# Fitting a minibinder to a MarR family protein

The site on this MarR family protein posed a mixed chemical problem. Methionine, leucine and aromatic side chains lay among lysines, arginines and glutamates, so a binder had to cover nonpolar surface while leaving the neighboring charges either a partner or access to water. The starting design was a helical minibinder of 81 residues. All structures and binding effects described here were computed, not measured.

Target sequence: MKRTEGQYVPLPYAQLKSPAWRSLSGAAVKLWLELHGRYNGGNNGRLTLSYAEAAEALGMGKASVQRAYKELMEHGFLALEKEGDWYSRRAHEWRLTTKPMDRARSREAATMDWRDWRSKSQEFRSEPLMDDGPVD

Starting binder sequence: GGGDDDDDDEAFQLYFAIFTLARKLKTKNPKKRALRRKMIKIISENDPEDIFKHPDDFLKKVAKVDPKLADKILVLLKKRR

The two are predicted to dock like this:
Amino acid sequence: MKRTEGQYVPLPYAQLKSPAWRSLSGAAVKLWLELHGRYNGGNNGRLTLSYAEAAEALGMGKASVQRAYKELMEHGFLALEKEGDWYSRRAHEWRLTTKPMDRARSREAATMDWRDWRSKSQEFRSEPLMDDGPVD
Amino acid sequence: GGGDDDDDDEAFQLYFAIFTLARKLKTKNPKKRALRRKMIKIISENDPEDIFKHPDDFLKKVAKVDPKLADKILVLLKKRR
């Protein structure tokens, strides 16, 4: 052990106080923190954590881990970058939406998708779809 | 990771792929933004197992709102079946 003080997971107040964050279940918060604990500044978009690993590390059932991943994606804190494949033994590769991601020729800024999340009460105020032409 | 446990998640893998497609439909057009939000809601309200087991019902709901996305989802389903 060469570190004198451990690293930390930053949780900016804008995120902490957001409806997207405040509406997360405890399981989803635990999962996000675990994934963020595996982020090293350069590996965004390549974060891996299998359901079995998460279940063991976080004291949760596999179904709870699955729902937590779903929650994090829906609330805009996590994005799937590369789908896993058990035949080739590749795990899912995840991106934290709150951190930059290295691409081949650029560094993509954090997308902060959680800013776009809307609760069901906010969706209730959505406009009717009377003028919804084809999406194009 | 990468192991036998991930194989049991076909329904959730499909769900995550569908959700990722829907998220990529970003637009500054107000009509298309509202449509995308409605699509995300439709996807989020469906149980991944139900989508996996009864994809035709789900695809019908999607096609009423965004037929191009429904076509892309159908491609995803064919790759897994």

In the starting model, the binder's first helix lay against the target helix bearing Tyr69, Lys70, Met73 and Glu74, and reached His92 and Trp94 on a target strand. An acidic N-terminal loop and later helices of the binder made further contacts. Each variant was built from, and compared with, the working design, meaning the best binder predicted up to that point.

## The first helix of the binder

Binder Phe16, which rested against target Tyr69, Lys70, Met73, Leu80 and Trp94, was changed to Leu. With this substitution, the binder likely ranked alongside the starting design, which was retained. In a shifted pose, leucine touched target Met73, Leu80, His92 and Trp94 but not Tyr69 or Lys70. Binder Phe12 took over from Asp9 in packing against target Tyr51. A smaller hydrophobic side chain apparently covered enough of the patch to stand in for the ring.

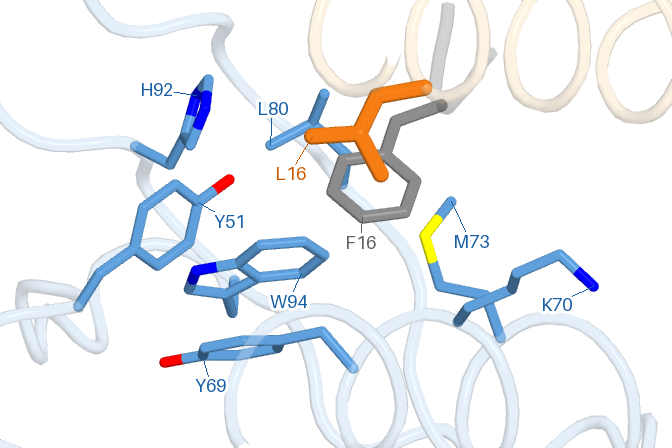
Phe16 to Leu, with the old side chain in gray, the new one in orange, and target residues including Met73, Leu80, His92 and Trp94 in blue. Throughout, dashed lines are the polar contacts of just the one model drawn; the text counts only contacts that most of the models share.

Gln13 to Arg altered a binder residue that lay against target His92. Versus the working design, this variant was predicted to bind far better, and it was carried forward. Arginine kept the His92 contact, packed against target Glu83, formed a salt bridge with it, and hydrogen bonded to the backbone of target Gly84. The pose moved, and binder Ser44 lost its backbone hydrogen bond to target Lys70. The gain probably came from a side chain long enough to bring positive charge and hydrogen bond donors to this acidic loop.

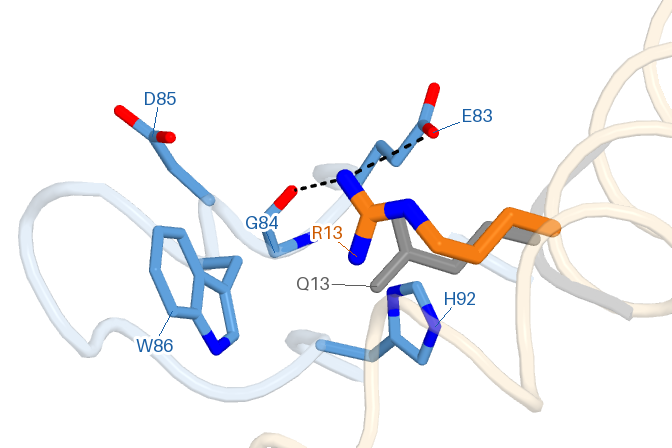
Gln13 to Arg, shown with target Glu83, Gly84, Asp85, Trp86 and His92.

Binder Phe16, now in contact with target Tyr69, Lys70, Met73, His92 and Trp94, was changed to Gln. The change hurt predicted binding severely and was discarded. The complex could not be modelled reliably, so the new contacts were unknown. A polar amide was presumably a poor replacement for a ring on this largely nonpolar patch.

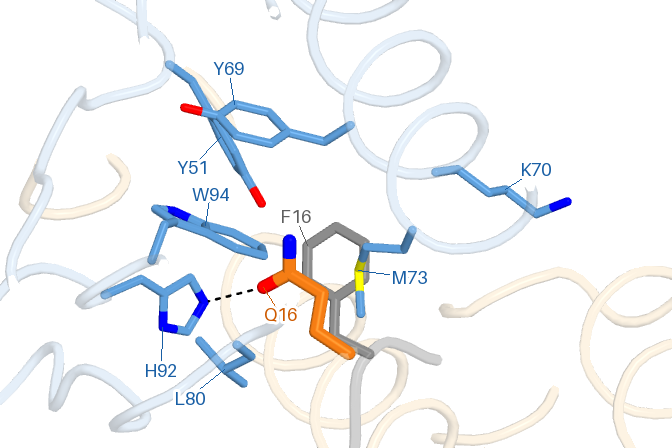
Phe16 to Gln, among target residues including Tyr69, Met73 and Trp94.

Phe16 to Trp replaced the same binder ring, between target Tyr69, Met73 and Trp94, with an indole. This substitution was predicted to reduce affinity greatly, and Phe16 stayed. No dependable pose emerged. Since leucine had been tolerated, the likeliest reading was that the patch accepted hydrophobic side chains only up to about the size of phenylalanine.

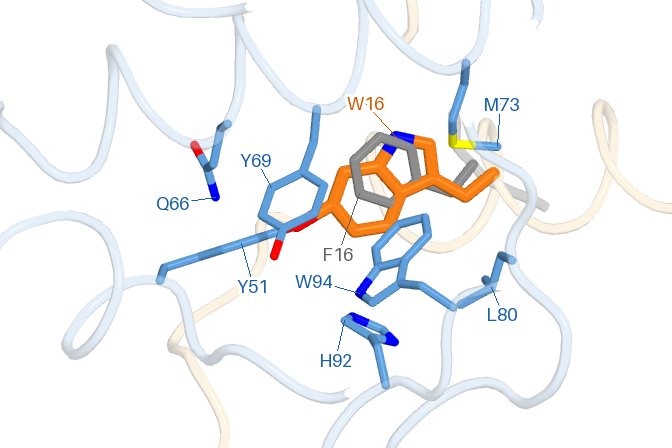
Phe16 to Trp, among target residues including Tyr51, Tyr69, Met73 and Trp94.

Binder Phe19, which leaned on target Met73 and Glu74, was changed to Tyr. With tyrosine there, the binder likely ranked below the working design, so the substitution was dropped. The ring kept both partners, but the pose shifted. Binder Asp5 lost a salt bridge to target Lys62 and binder Arg23 lost a hydrogen bond to the target Met73 backbone, while binder Phe12 reached target Arg67. The added hydroxyl found no hydrogen bond on the target and may have been awkward to accommodate.

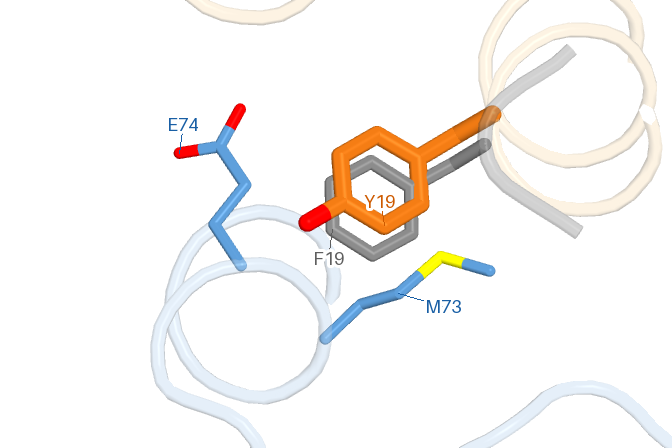
Phe19 to Tyr, beside target Met73 and Glu74.

One variant combined Gly2 to Lys, Phe19 to Lys and Thr20 to Phe in the binder. Gly2 had made a backbone hydrogen bond to target Ser50, Phe19 had covered target Met73 and Glu74, and Thr20 had only grazed target Met73 and Leu80. Versus the working design, the combination was predicted to bind far worse, and it was set aside. It gave no trustworthy pose. Lost aromatic packing at position 19 or crowding at position 20 was plausible, but no single substitution could be blamed.

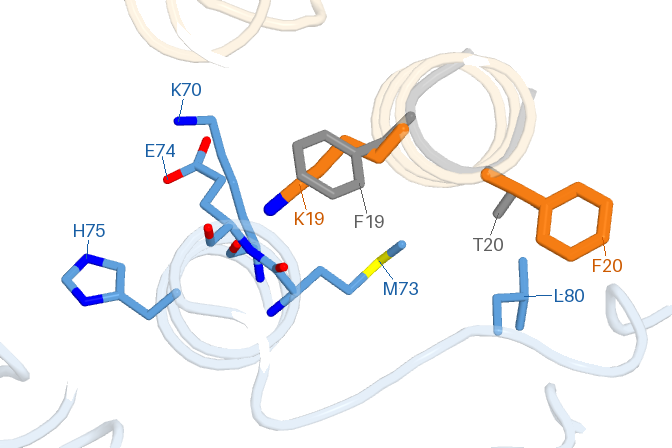
Thr20 to Phe and Phe19 to Lys, laid onto the earlier design's pose, with target Lys70, Met73, Glu74, His75 and Leu80.

## Around the target's lysines and glutamates

Glu45 to Lys reversed a charge on the binder's second helix, where the glutamate had only brushed target Lys120. The change was neutral for predicted binding and was not kept. The lysine made no lasting contact with the target, which suggested that this position lay too far out for its charge to matter.

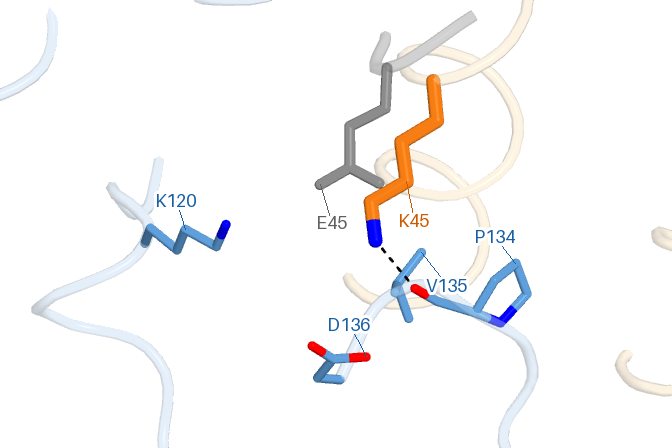
Glu45 to Lys, shown with target Lys120, Pro134, Val135 and Asp136.

Binder Phe12, which lay across target Gln66 and Lys70, was changed to Gln. Compared with the working design, this was predicted to reduce affinity sharply, and Phe12 was retained. The variant could not be placed on the target with confidence. Although both target residues have polar tips, their methylene groups offer a surface that a flat ring probably covered better than an amide could.

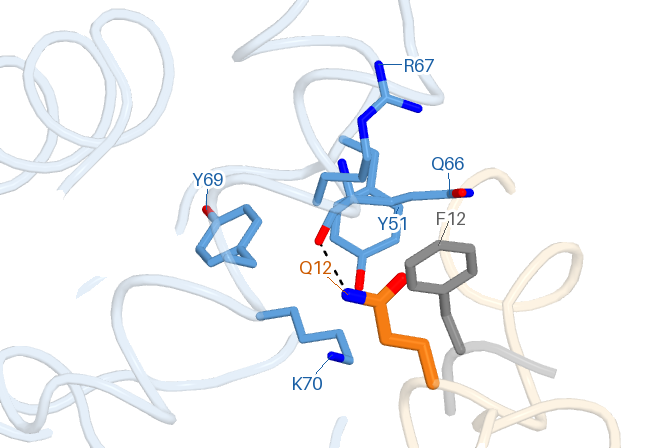
Phe12 to Gln, shown with target Tyr51, Gln66, Arg67, Tyr69 and Lys70.

Ser44 to Glu altered a residue of the binder's second helix that sat against target Glu74. With this substitution, the binder likely ranked far below the working design, which stayed as it was. In a shifted pose, Glu44 still touched Glu74 and made a backbone hydrogen bond to target Lys70. Binder Phe12 gained contact with target Arg67, and binder Arg13 stopped packing against target Glu83. Repulsion between the adjacent carboxylates was the likely cost, though added bulk may have contributed.

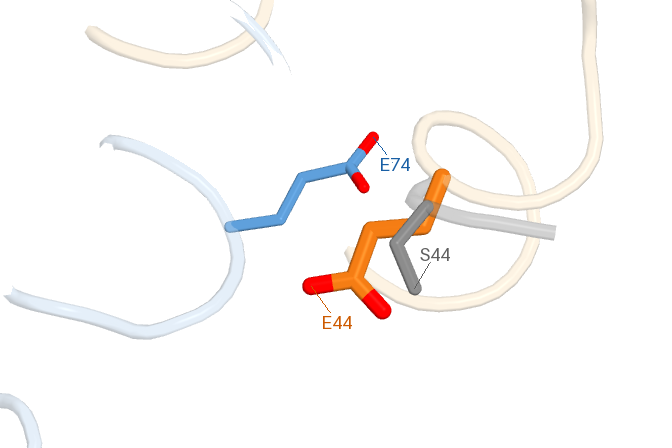
Ser44 to Glu, beside target Glu74.

Binder Arg13, which engaged target Glu83, Gly84 and His92, was changed to Met. Versus the working design, the variant was predicted to bind far worse, so arginine remained. Methionine kept only the His92 contact, the pose moved, and the salt bridge from binder Asp5 to target Lys62 disappeared. Methionine and the original glutamine had both missed the acidic loop, which pointed to the charged guanidinium group as the useful feature.

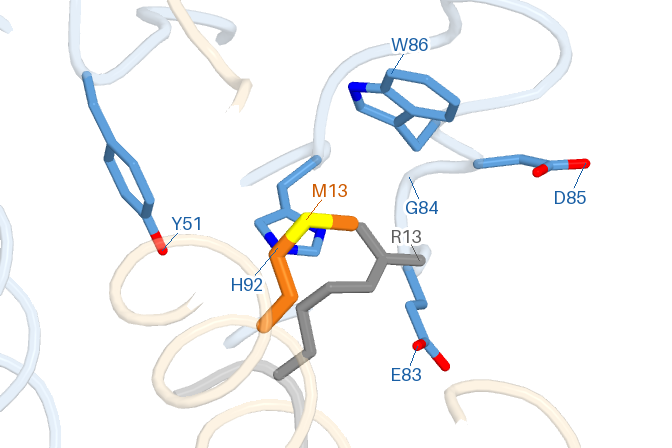
Arg13 to Met, with target residues including Glu83, Gly84 and His92.

Pro48 to Ser replaced a residue of the binder's third helix that pressed against target Lys70. The change hurt predicted binding badly and was rejected. There was no reliable pose to inspect. Proline offers a compact nonpolar ring and restricts the backbone, and the loss of either property could have been responsible.

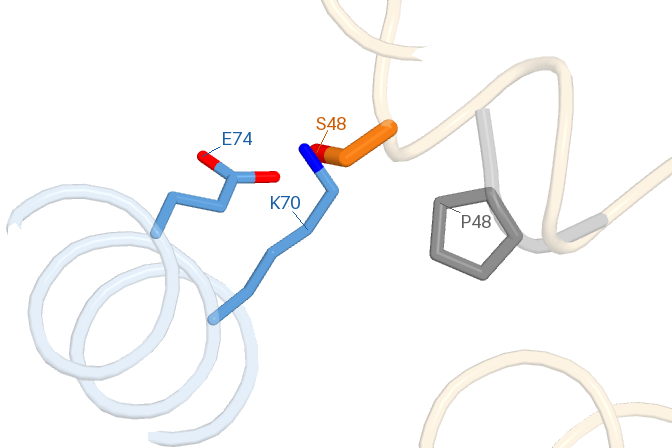
Pro48 to Ser, laid onto the earlier design's pose, with target Lys70 and Glu74.

Binder Tyr15, which touched target Lys70 and hydrogen bonded to target Glu74, was changed to Trp. This substitution was predicted to enhance affinity, and it joined Arg13 in the working design. The indole gave up the hydrogen bond but spread over target Lys70, Met73 and Glu74. Binder Phe12 also reached target Arg67, while binder Asp9 lost its hydrogen bond to target Gln66. Broader packing along the target helix seemed to outweigh the lost polar contacts.

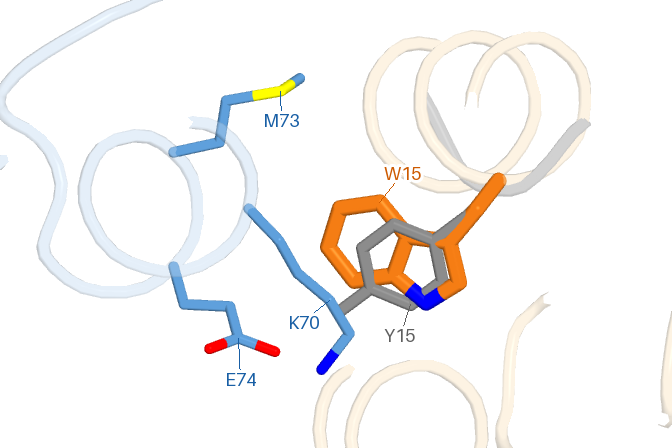
Tyr15 to Trp, beside target Lys70, Met73 and Glu74.

## The Met73 patch and the rim of the interface

With Trp15 in place, Phe16 to Gln was tested in the binder, where the ring now met target Tyr69, Lys70, Met73 and Trp94. The resulting binder likely ranked far below the working design and was not kept. Glutamine touched only Met73. As the pose shifted, binder Phe12 left target Arg67, and binder Arg13 lost its packing against target Glu83 and His92. The ring at position 16 therefore appeared to help seat its neighbors as well.

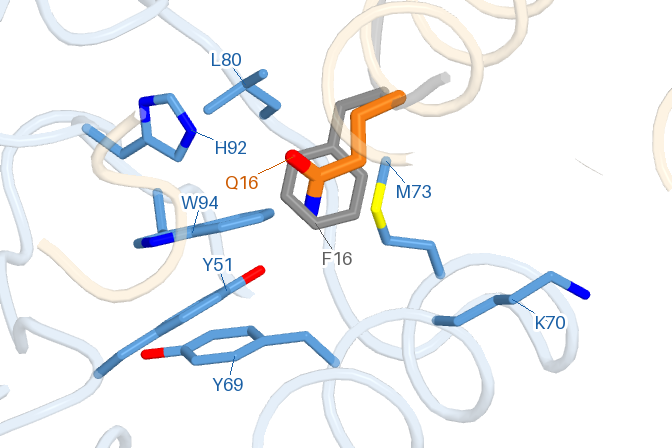
Phe16 to Gln in the Trp15 background, with target residues including Tyr69, Lys70, Met73 and Trp94.

Asp4 to Glu lengthened a residue in the binder's N-terminal loop that had skimmed target Ser50 and Trp86. Versus the working design, the variant was predicted to bind about equally well, and Asp4 stayed. Glutamate found no steady partner, as might be expected of a peripheral loop position. Binder Arg13 lost its packing against target Glu83, with no evident cost.

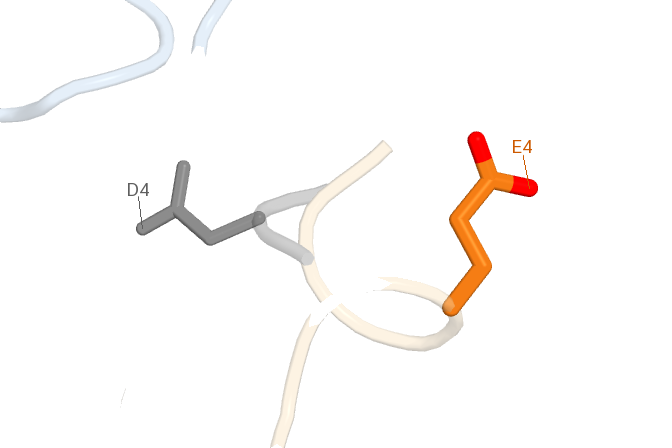
Asp4 to Glu, with the old binder laid onto the new pose and no target residue close enough to be drawn.

Binder Arg80, on the fifth helix, formed a salt bridge with target Glu83 and was changed to Tyr. The change was neutral for predicted binding and was not adopted. Tyrosine lay against Glu83 and hydrogen bonded to it, and in the shifted pose binder Lys79 formed a salt bridge to the same glutamate. These replacements may have offset the lost ion pair.

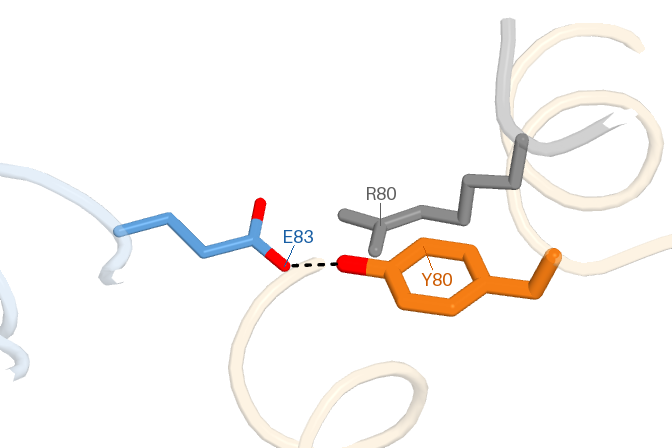
Arg80 to Tyr, beside target Glu83.

Asp4 to His removed a negative charge from the binder loop, where it had lightly touched target Ser50 and Trp86. Compared with the working design, this was predicted to preserve affinity, and the design was left unchanged. The pose moved, and histidine made only glancing contact with target Tyr51. Similar results for aspartate, glutamate and histidine suggested that this side chain contributed little.

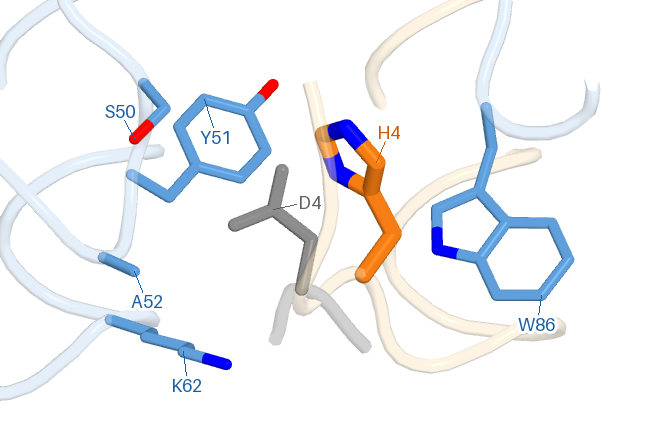
Asp4 to His, shown with target Ser50, Tyr51, Ala52, Lys62 and Trp86.

Another variant combined Ala17 to Val, Lys41 to Arg and Lys79 to Arg in the binder. Ala17 had scarcely reached target Glu83, and neither lysine had held a steady target contact. With these substitutions, the binder likely ranked above the working design, and all three were carried forward. Val17 packed against Glu83, while Arg41 hydrogen bonded to the backbone of target Arg118 and lay against target Glu123. Arg79 had no persistent partner. The contacts made Val17 and Arg41 plausible contributors, but none of the three was tested alone.

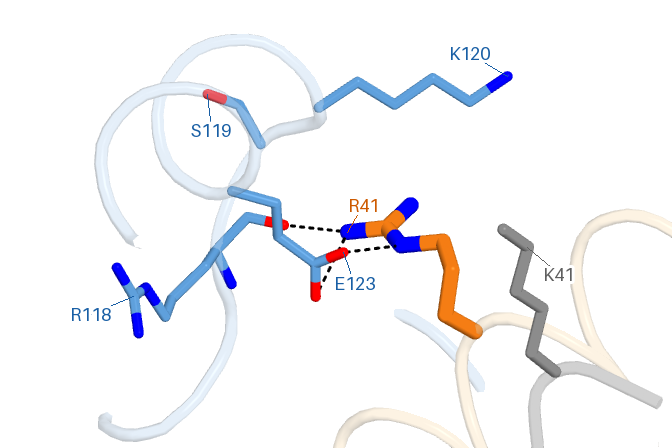
Lys41 to Arg, shown with target Arg118, Ser119, Lys120 and Glu123.

In this background, binder Phe16 touched target Tyr69, Lys70, Met73, His92 and Trp94, and it was changed to Gln. Versus the working design, the variant was predicted to bind worse, and it was not kept. In a shifted pose, glutamine hydrogen bonded to target Tyr51 and His92 and touched Met73 and Trp94. Binder Asp9 gained a salt bridge to target Lys62, and binder Thr20 met target Leu80. However, binder Phe12 lost its packing against target Arg67 and Lys70, as did binder Arg13 against target Glu83. The new contacts may have softened the penalty seen in earlier backgrounds without making up for the ring.

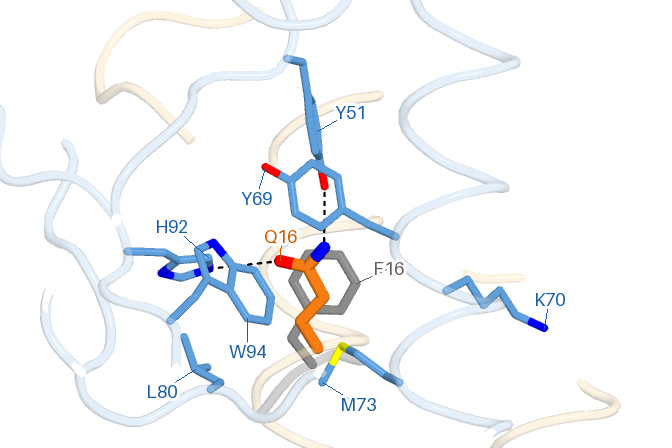
Phe16 to Gln in the background containing Val17, Arg41 and Arg79, with target residues including Tyr51, Met73, His92 and Trp94.

## The interface as a whole

The best design carried Gln13 to Arg, Tyr15 to Trp, Ala17 to Val, Lys41 to Arg and Lys79 to Arg. It was predicted to bind far better than the starting design, and its interface was modelled with confidence.

Final binder sequence: GGGDDDDDDEAFRLWFVIFTLARKLKTKNPKKRALRRKMIRIISENDPEDIFKHPDDFLKKVAKVDPKLADKILVLLKRRR

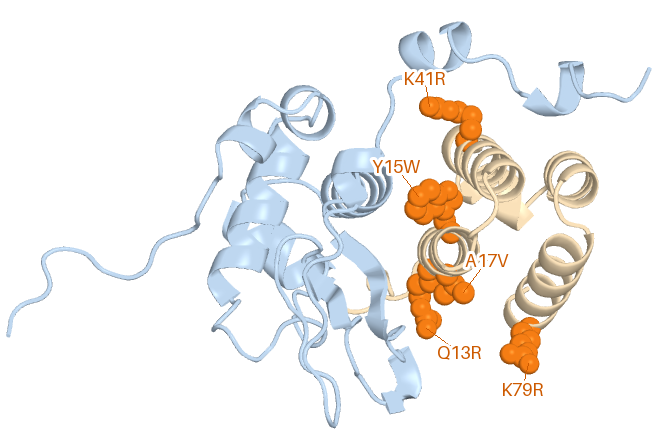
The whole final complex, with the target in pale blue, the binder in pale orange, and side chains that differ from the start as orange spheres.

The predictions favored a hydrophobic face on the binder's first helix, laid over target Met73 and the carbon chains of the polar residues around it. That meant phenylalanine at binder positions 12 and 19, tryptophan at 15, and a medium-sized hydrophobic residue at 16, where leucine had matched phenylalanine in the starting background. Beside this face, they strongly favored arginine at 13, reaching target Glu83 and the Gly84 backbone. Binder Pro48 against target Lys70 and the small, uncharged binder Ser44 against target Glu74 supported the arrangement. Binder Val17, Arg41 and Arg79 were favored as a group, while positions 4, 45 and 80 tolerated the substitutions tried.

The predictions argued against glutamine at binder positions 12 or 16, tryptophan at 16, tyrosine at 19, an uncharged residue at 13, serine at 48, and an acidic side chain at 44, next to target Glu74.